# Mutating a minibinder against a DUF302 protein

The target was a DUF302 domain-containing protein from unclassified Candidatus Rokubacteria.

Target sequence: MLFRSEESSRSLSVEEVYRTTVERIEEAAEEASAPDWDGYGGLPVTSPTIAQAFALVALLPSALPAPDVSAHPDGELAFEWDLGPRRLLTVSVNDAGRLSYAALMGHTRLYGSEHLLDALPEPITLALRKLFAAQA

Starting binder: QSELEALEEIPEKLYKFVQKLKDEIGLDPNEDSMVIYKGLKIFLKKLLELVEEQDDEEKAEEVEEKLEEIMEELEELYEKYMEKEEKEEEQ

This is the structural model for those sequences.
């Protein structure tokens, strides 16, 4: 039975990436569902933040791998693509509809915070393009 | 797992989430209702686009009906929010 080698040579479909990312959002939100969930006074992830995380999934370019998703002590959800040393993008969402982002692209660093509307902020799109296109 | 499982599983998860939100928010819509509405609407619209691209027309119709039902329930939350805003502006 061919299992690992054939699957590892093909990208997941957009639908499978969406399902995987939704599962990771749910897992992170469940882990951070109670007050003091991290043992250091961590704030719970609430439903507005979860809805903003779903919106972020929808706005990402197609053909990306599913990000790691984690909760942060301030009650935000963070999406992370870690491609190795100095190649990292983190995008966080909160309960007020704001995005925060931080990227390492070799020797370039990028930070910002903007409202999440119906399109990704251009800096995030640029960071994704540089991080994933450089591997080609 | 397959594209068919993803197409069927996501609507069920969203439906449960929206039902929970209706229980939480339906008595007193607030700014959280608007943040939730805007976020989920973006995601639901994208899922509908993905469904429309599927070759299996019968499966696509099944998932589309579920997504449209979820969208309608989300619009109910939005309408409650807008009714509250209108009453506040009349004063």
């Amino acid at each position: 039975m061919l299992f690992r080698s054939e699957e590892s040579s093909r990208s997941l479909s957009v639908e499978e990436v969406y399902r995987t990312t939704v599962e990771r959002i749910e897992e992170a939100a469940e882990e951070a569902s109670a007050p003091d969930w991290d043992g250091y006074g961590g704030l719970p992830v609430t439903s507005p933040t979860i809805a903003q995380a779903f919106a972020l999934v929808a706005l990402l370019p197609s053909a990306l791998p599913a990000p790691d998703v984690s909760a942060h002590p301030d009650g935000e959800l963070a999406f992370e693509w870690d491609l190795g040393p100095r190649r990292l993008l983190t995008v966080s969402v909160n309960d007020a509809g704001r995005l925060s982002y931080a990227a390492l692209m070799g020797h370039t660093r990028l930070y910002g915070s903007e409202h999440l509307l119906d399109a990704l902020p251009e800096p995030i799109t640029l960071a994704l393009r540089k991080l994933f296109a450089a591997q080609a | 797992q397959s594209e068919l499982e993803a197409l069927e599983e996501i609507p069920e998860k969203l439906y449960k989430f929206v039902q929970k939100l209706k229980d939480e928010i339906g008595l007193d819509p607030n700014e959280d209702s608007m943040v939730i509405y805007k976020g989920l609407k973006i995601f639901l619209k994208k899922l509908l686009e993905l469904v429309e691209e599927q070759d299996d027309e019968e499966k696509a119709e099944e998932v589309e009906e579920k997504l449209e039902e979820i969208m309608e329930e989300l619009e109910e939350l939005y309408e409650k929010y807008m009714e509250k805003e209108e009453k506040e502006e009349e004063q």

All structures and binding effects described here are computed predictions, and none was measured.

1. The first step was L14D, in the binder's first helix, where the leucine packed against the target's F54. The variant was compared with the parent sequence (the best design so far), and its predicted binding was judged far worse. The binder shifted, the aspartate only grazed target V22, and binder E3 and A6 lost contacts. Putting a charge beside an aromatic ring probably cost water contacts without offering a polar partner in return.

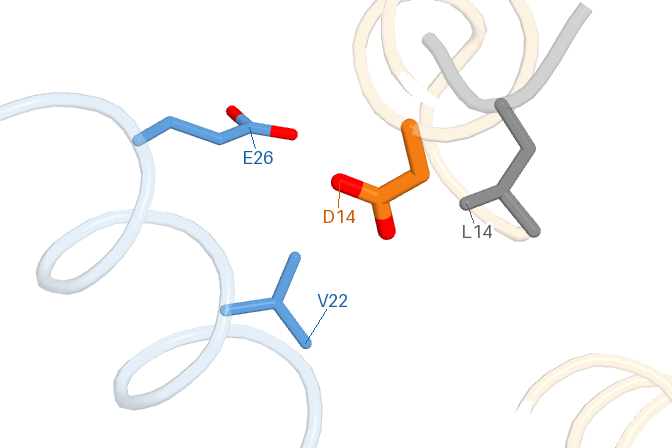
L14D near target V22 and E26, with the old binder laid onto the new pose; in all close-ups the old side chain is gray, the new one orange and the target's residues blue. Each close-up shows one of several predicted models, with close polar atoms joined by dashes; only those that persist from model to model count as bonds in the text.

2. S2N changed a serine at the start of the first helix that just brushed the target's E16. The mutation did not appreciably alter predicted affinity, and the serine stayed. The asparagine lay against E16 and hydrogen-bonded to it. A bond this close to the chain's end may be worth little, since water competes for both partners.

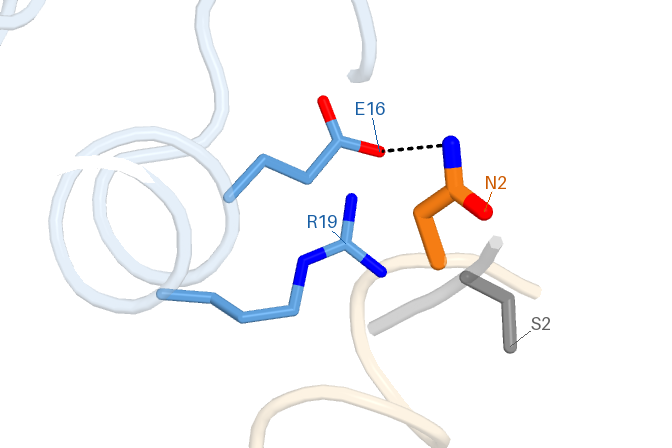
S2N with target E16 and R19.

3. This step paired E5I with L47Y. Binder E5, in the first helix, grazed the target's R19, while L47, in the second, rested on Y18. The calculation suggested much poorer binding, and both were discarded. Neither new side chain held a steady target contact, and binder F43 lost touch with V57. Tyrosine may have been too bulky, or the glutamate's charge may have been useful near R19, but the two effects could not be separated.

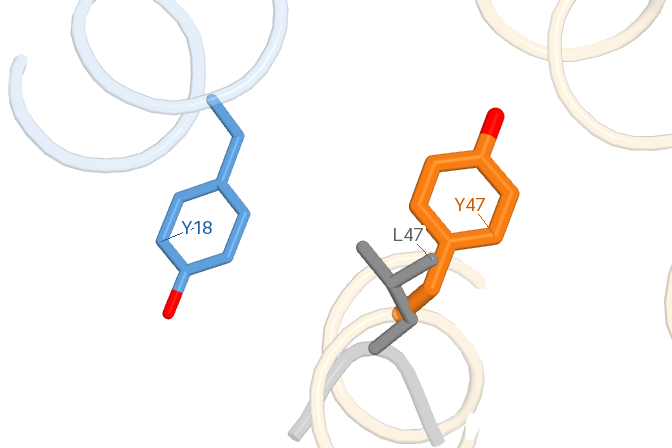
L47Y with target Y18.

4. L40I swapped a second-helix leucine, which lay against the target's A51 and F54, for its isomer. The model estimated that binding was about the same, so the parent sequence stood. Isoleucine reached the same residues, although binder F43 lost its contact with Y18. This nonpolar patch seemed to accept either branching pattern at that size.

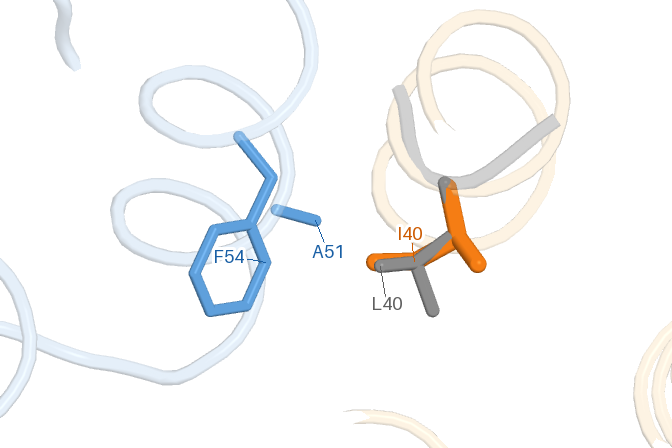
L40I with target A51 and F54.

5. Next came V35N in the second helix. The valine packed against the target's P48 and Q52, and its backbone hydrogen-bonded to Q52. The predicted consequence was greatly weakened binding, and the mutation was dropped. Asparagine kept the backbone bond and added another to the backbone of target D95, but the packing disappeared, as did binder F43's contact with V57. The new bond apparently could not make up for the lost fit.

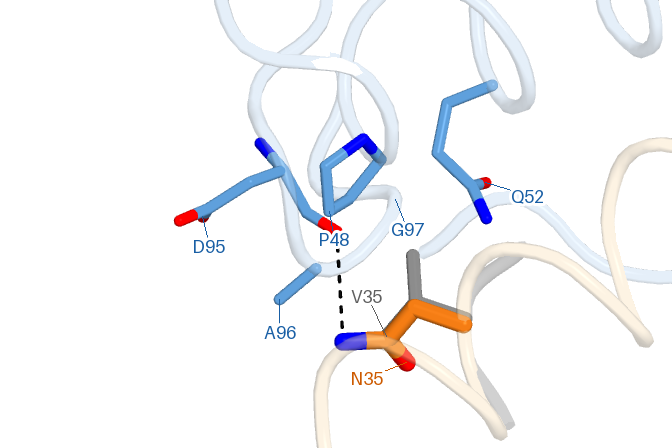
V35N with target P48, Q52, D95, A96 and G97.

6. I42K placed a lysine in the second helix, where isoleucine had touched the target's A55 and L59. Per the model, this probably lowered affinity a great deal, and the parent sequence was retained. The variant had no reliable binding pose, so its contacts could not be read. Alanine and leucine offer nothing to a charged group, and a compact hydrocarbon likely suited them better.

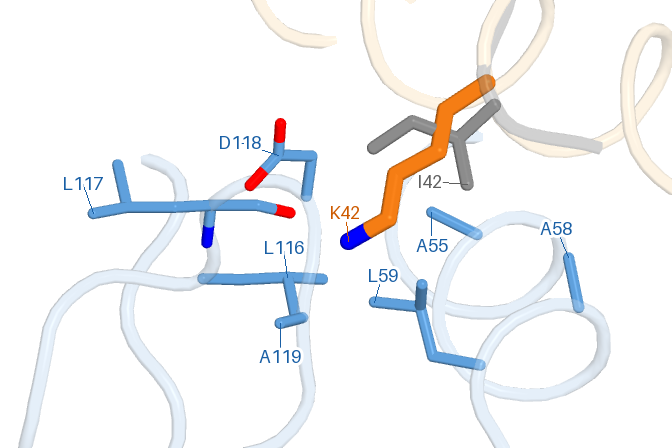
I42K laid onto the earlier design's pose, near target A55, A58, L59 and L116 to A119.

7. F17S removed a first-helix ring that sat against the target's S47, I50 and F54. Set against the parent sequence, its predicted binding was judged roughly equivalent, and it was not adopted. The serine touched F54 and hydrogen-bonded to target E26. Binder L21 picked up S47 and I50, and L14 reached V22, while E3 and A6 lost contacts. This rearrangement plausibly compensated for the missing ring.

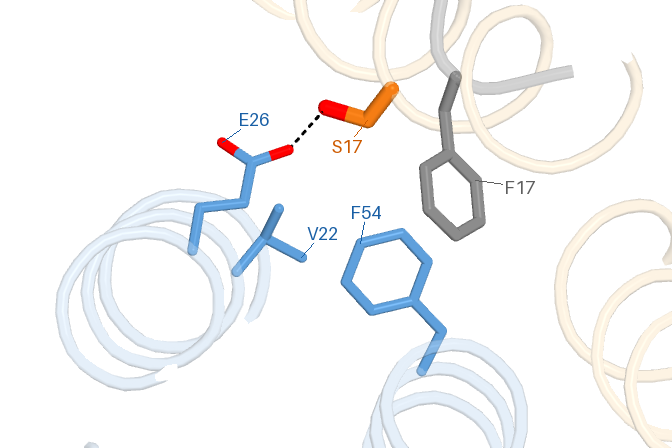
F17S near target V22, E26 and F54, with the old binder laid onto the new pose.

8. V35T returned to the binder valine that lay against the target's P48 and Q52. The change left predicted affinity essentially unaltered, and valine remained. Threonine preserved both the packing and the backbone bond to Q52. It has nearly the same branched shape as valine, which asparagine lacks, so shape appeared to matter more here than being strictly nonpolar.

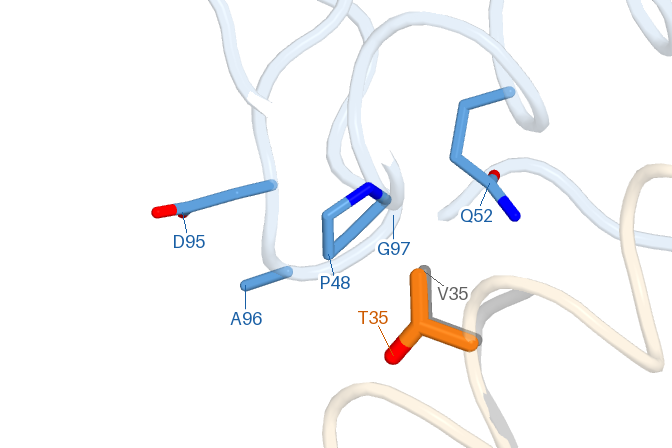
V35T with target P48, Q52, D95, A96 and G97.

9. F17E and F43M replaced two binder phenylalanines together. F17 touched the target's S47, I50 and F54, while F43, in the second helix, spanned Y18, V22, F54, V57 and A58. The prediction pointed to far poorer binding, and neither was kept. The model could not place the binder with confidence. Since serine had been tolerated at 17, losing that ring was an unlikely explanation by itself. The new charge, the loss of F43's broad face, or both could have been responsible.

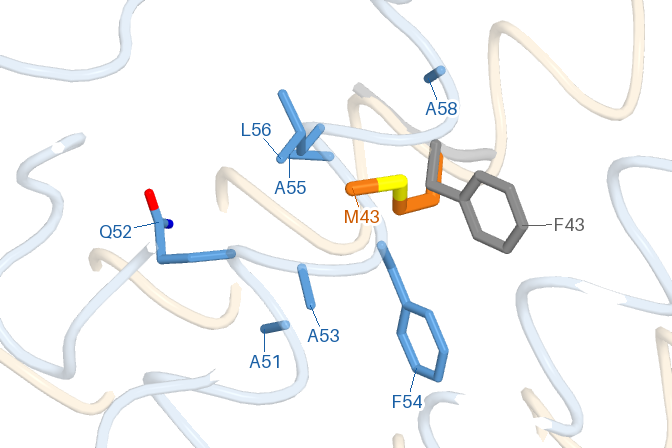
F43M laid onto the earlier design's pose, near target A51 to L56 and A58.

10. I36L altered a second-helix residue nestled against the target's S47, P48 and A51. The model estimated that this sharply diminished binding, so isoleucine stayed. No dependable pose emerged. Leucine has the same volume but branches one carbon farther from the backbone, and the small residues at the start of this target helix may leave little room for that difference.

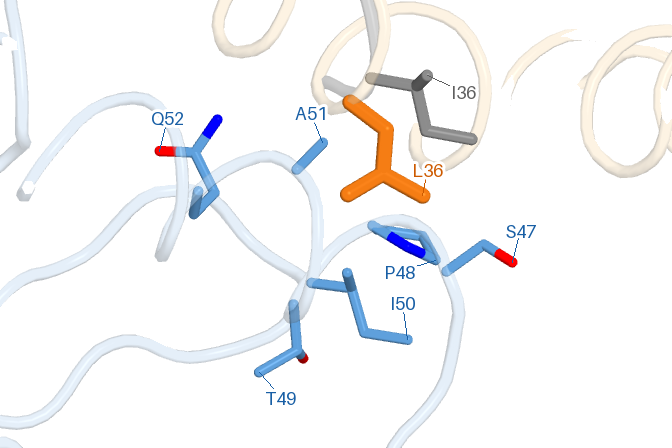
I36L laid onto the earlier design's pose, near target S47 to Q52.

11. I10L made the same swap in the first helix, where the isoleucine packed against the target's Y18 and R19. The computed consequence was strengthened binding, and the variant became the parent sequence. Leucine kept those contacts and also reached target V22. Its more distant branch probably covered this nonpolar surface better, and leucine's greater preference for helices may have helped.

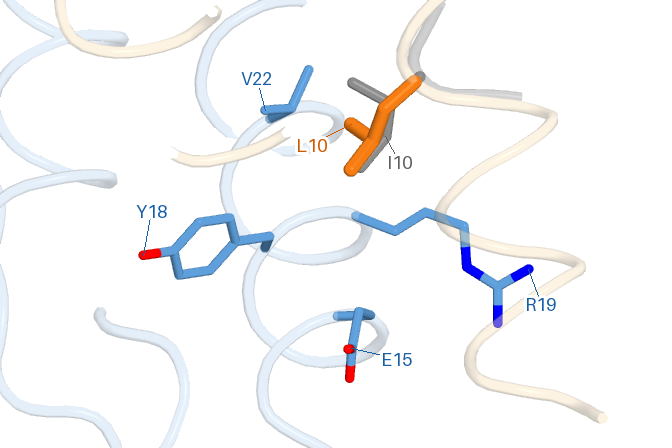
I10L with target E15, Y18, R19 and V22.

12. This step combined K13D and I42Y. Binder K13, in the first helix, lay against the target's E26 and formed a salt bridge with it, while I42 touched A55 and L59. Per the model, the pair probably reduced affinity severely, and it was set aside. The binding pose became uncertain. Aspartate would turn attraction to E26 into repulsion, and tyrosine could crowd a site that had held isoleucine, but neither was tested alone.

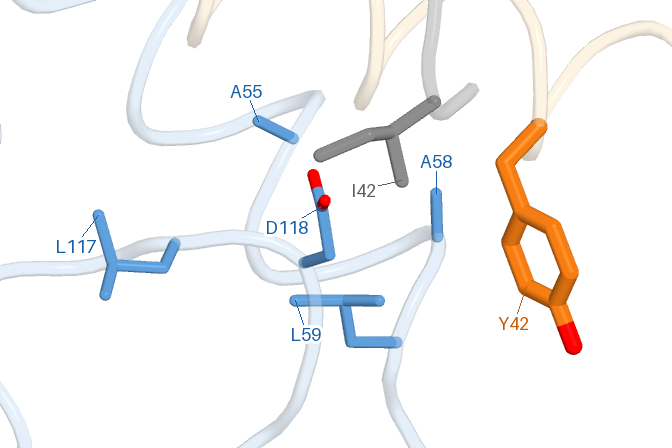
I42Y with target A55, A58, L59, L117 and D118.

13. K41E reversed the charge of a second-helix residue that had no lasting contact with the target. Its predicted binding was judged far worse than the parent sequence's, and lysine was retained. The glutamate made no steady contact either. Elsewhere, binder E9, V35 and L47 lost their packing against R19, P48 and Y18, respectively, while F17 gained A51. An indirect effect on the binder's helices was possible, but the contacts gave no clear cause.

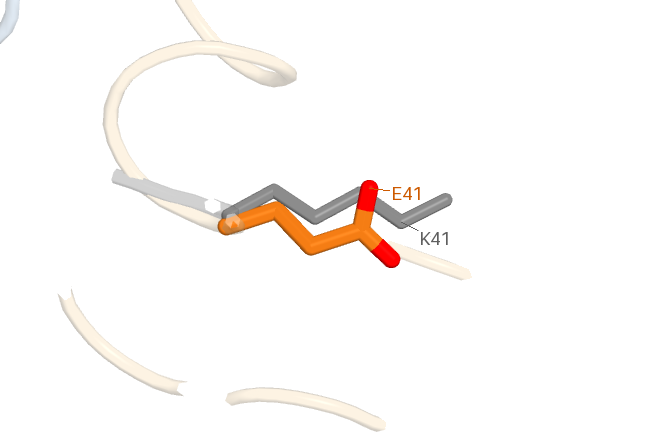
K41E, with no target residue close enough to be drawn.

14. F17G was tried with L50F. Binder F17 rested on the target's S47, I50 and F54, and L50, late in the second helix, on E15 and Y18. Together the mutations greatly decreased predicted affinity, and neither went forward. The model found no convincing arrangement for the complex. Glycine can destabilize a helix, and phenylalanine might not fit beside Y18, so either could have contributed.

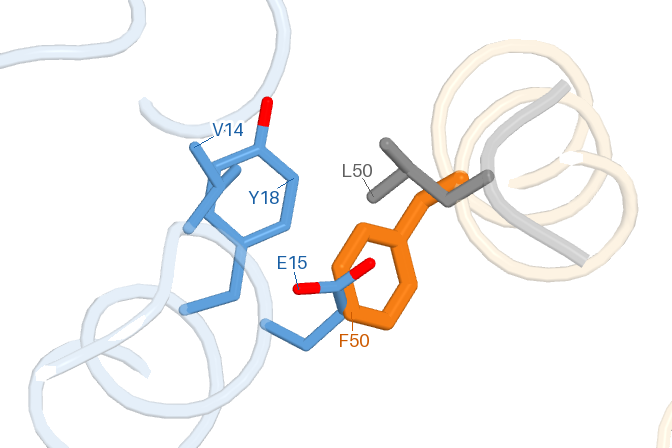
L50F laid onto the earlier design's pose, near target V14, E15 and Y18.

15. L40Y and I42F put two aromatic rings into the second helix. Binder L40 had touched the target's A51 and F54, and I42 its A55 and L59. The calculation suggested much poorer binding, leaving the parent sequence in place. The pose was again unreliable. Large rings facing the target's alanines may have held the helices apart. Every replacement of I42 had fared badly, although only lysine was tested by itself.

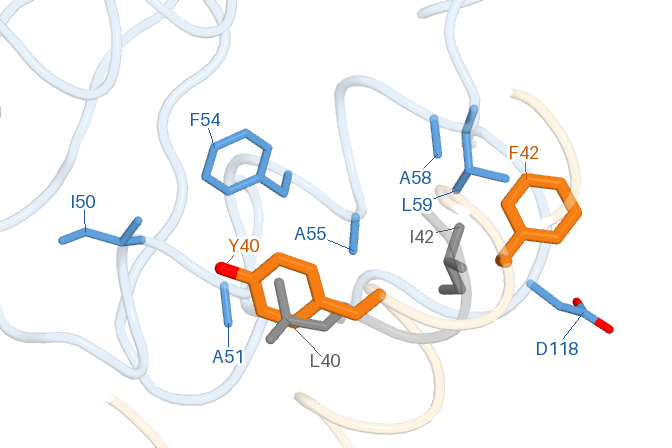
I42F and L40Y with target I50, A51, F54, A55, A58, L59 and D118.

16. S2P and L21V both fell in the first helix. In the current parent sequence, S2 touched and hydrogen-bonded to the target's E16, while L21 had no steady target contact. The model estimated that the pair boosted binding, and both mutations were carried forward. Proline lay against E16 without the hydrogen bond, and valine just brushed S47. Binder F17 gained A51, while E3 and E9 lost packing against S13 and R19. Proline often suits a helix's first turn, and valine may have let F17 settle, but neither could be credited alone.

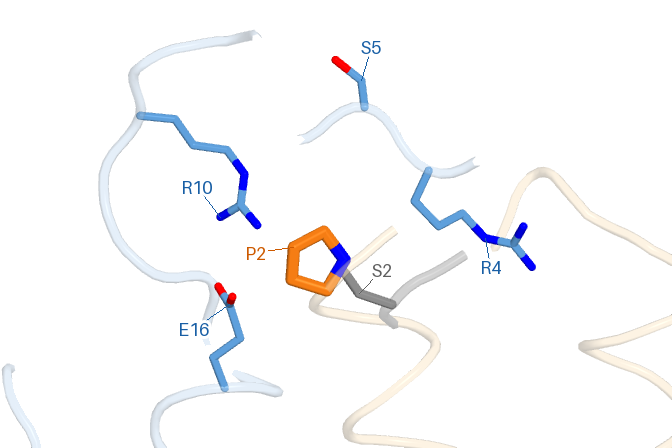
S2P with target R4, S5, R10 and E16.

17. D32E and K46R each preserved a charge in the second helix. Binder D32 touched the target's P48, and K46 lay along Y18 and A58. The predicted consequence was largely preserved binding, and the pair was not taken up. Both new residues kept those contacts. Arginine added a hydrogen bond to Y18, while glutamate came near the like-charged target D95. The effects may have cancelled, or both may have been small.

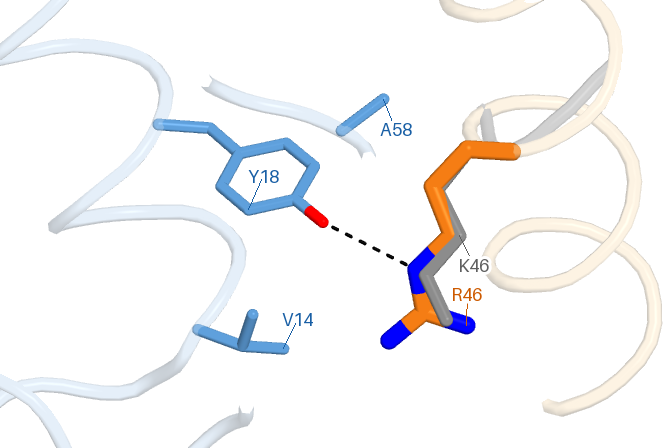
K46R with target V14, Y18 and A58.

18. L14M revisited the first-helix leucine beside the target's F54. Per the model, it probably made little difference to affinity, and leucine was kept. Methionine still packed against F54. Binder P2 gained a contact with R10 and E5 a salt bridge with R19, while L40 lost A51 and L47 lost Y18. Taken with the aspartate result, this suggested that position 14 needed a nonpolar side chain but allowed some freedom of shape.

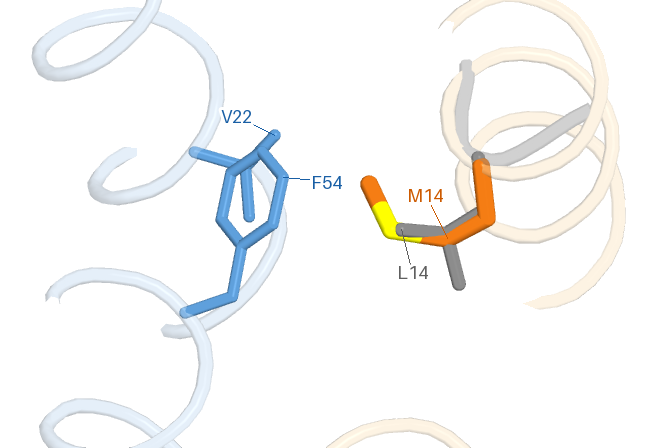
L14M with target V22 and F54.

The best design overall came from step 16 and carried S2P, I10L and L21V. It was predicted to bind better than the starting design, with a confidently modelled interface.

Final binder: QPELEALEELPEKLYKFVQKVKDEIGLDPNEDSMVIYKGLKIFLKKLLELVEEQDDEEKAEEVEEKLEEIMEELEELYEKYMEKEEKEEEQ

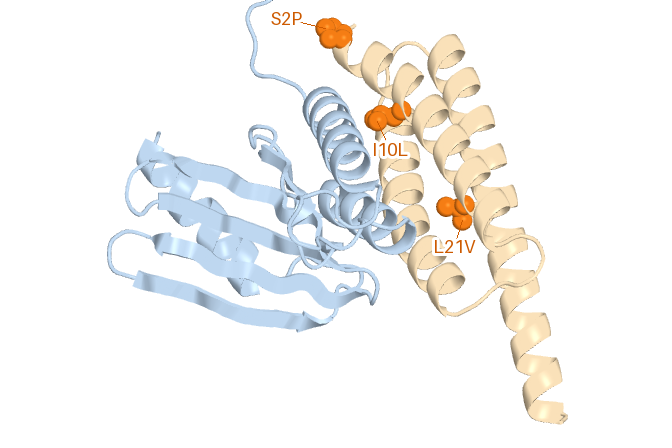
The final complex, with the target pale blue, the binder pale orange and side chains that differ from the start shown as orange spheres.

## What the predictions favor

The predictions favor a binder that covers the target's nonpolar surface around Y18, V22 and A51 to L59. Binder F43 sat at its center, with L47 and L50 against Y18. Position 10 preferred leucine, which reached V22, over isoleucine. Beside target F54, position 14 accepted leucine or methionine and position 40 leucine or isoleucine, while the ring at 17 could give way to serine.

The second helix called for careful matching of shape. The model favored isoleucine at 36 against P48 and A51, isoleucine at 42 against A55 and L59, and a small branched residue, valine or threonine, at 35. Around the edge, the best design paired binder E9 with target R19 and K13 with E26. Proline at 2 and valine at 21 were favored as a pair.

The predictions argue against aspartate at 14, asparagine at 35, leucine at 36, lysine at 42 and glutamate at 41, even though that position made no steady target contact. New aromatic rings at 40, 42, 47 and 50 also warrant caution, though each was tried only alongside another mutation. No variant whose new side chain added a hydrogen bond improved predicted binding, so a close nonpolar fit looks like the better thing to pursue.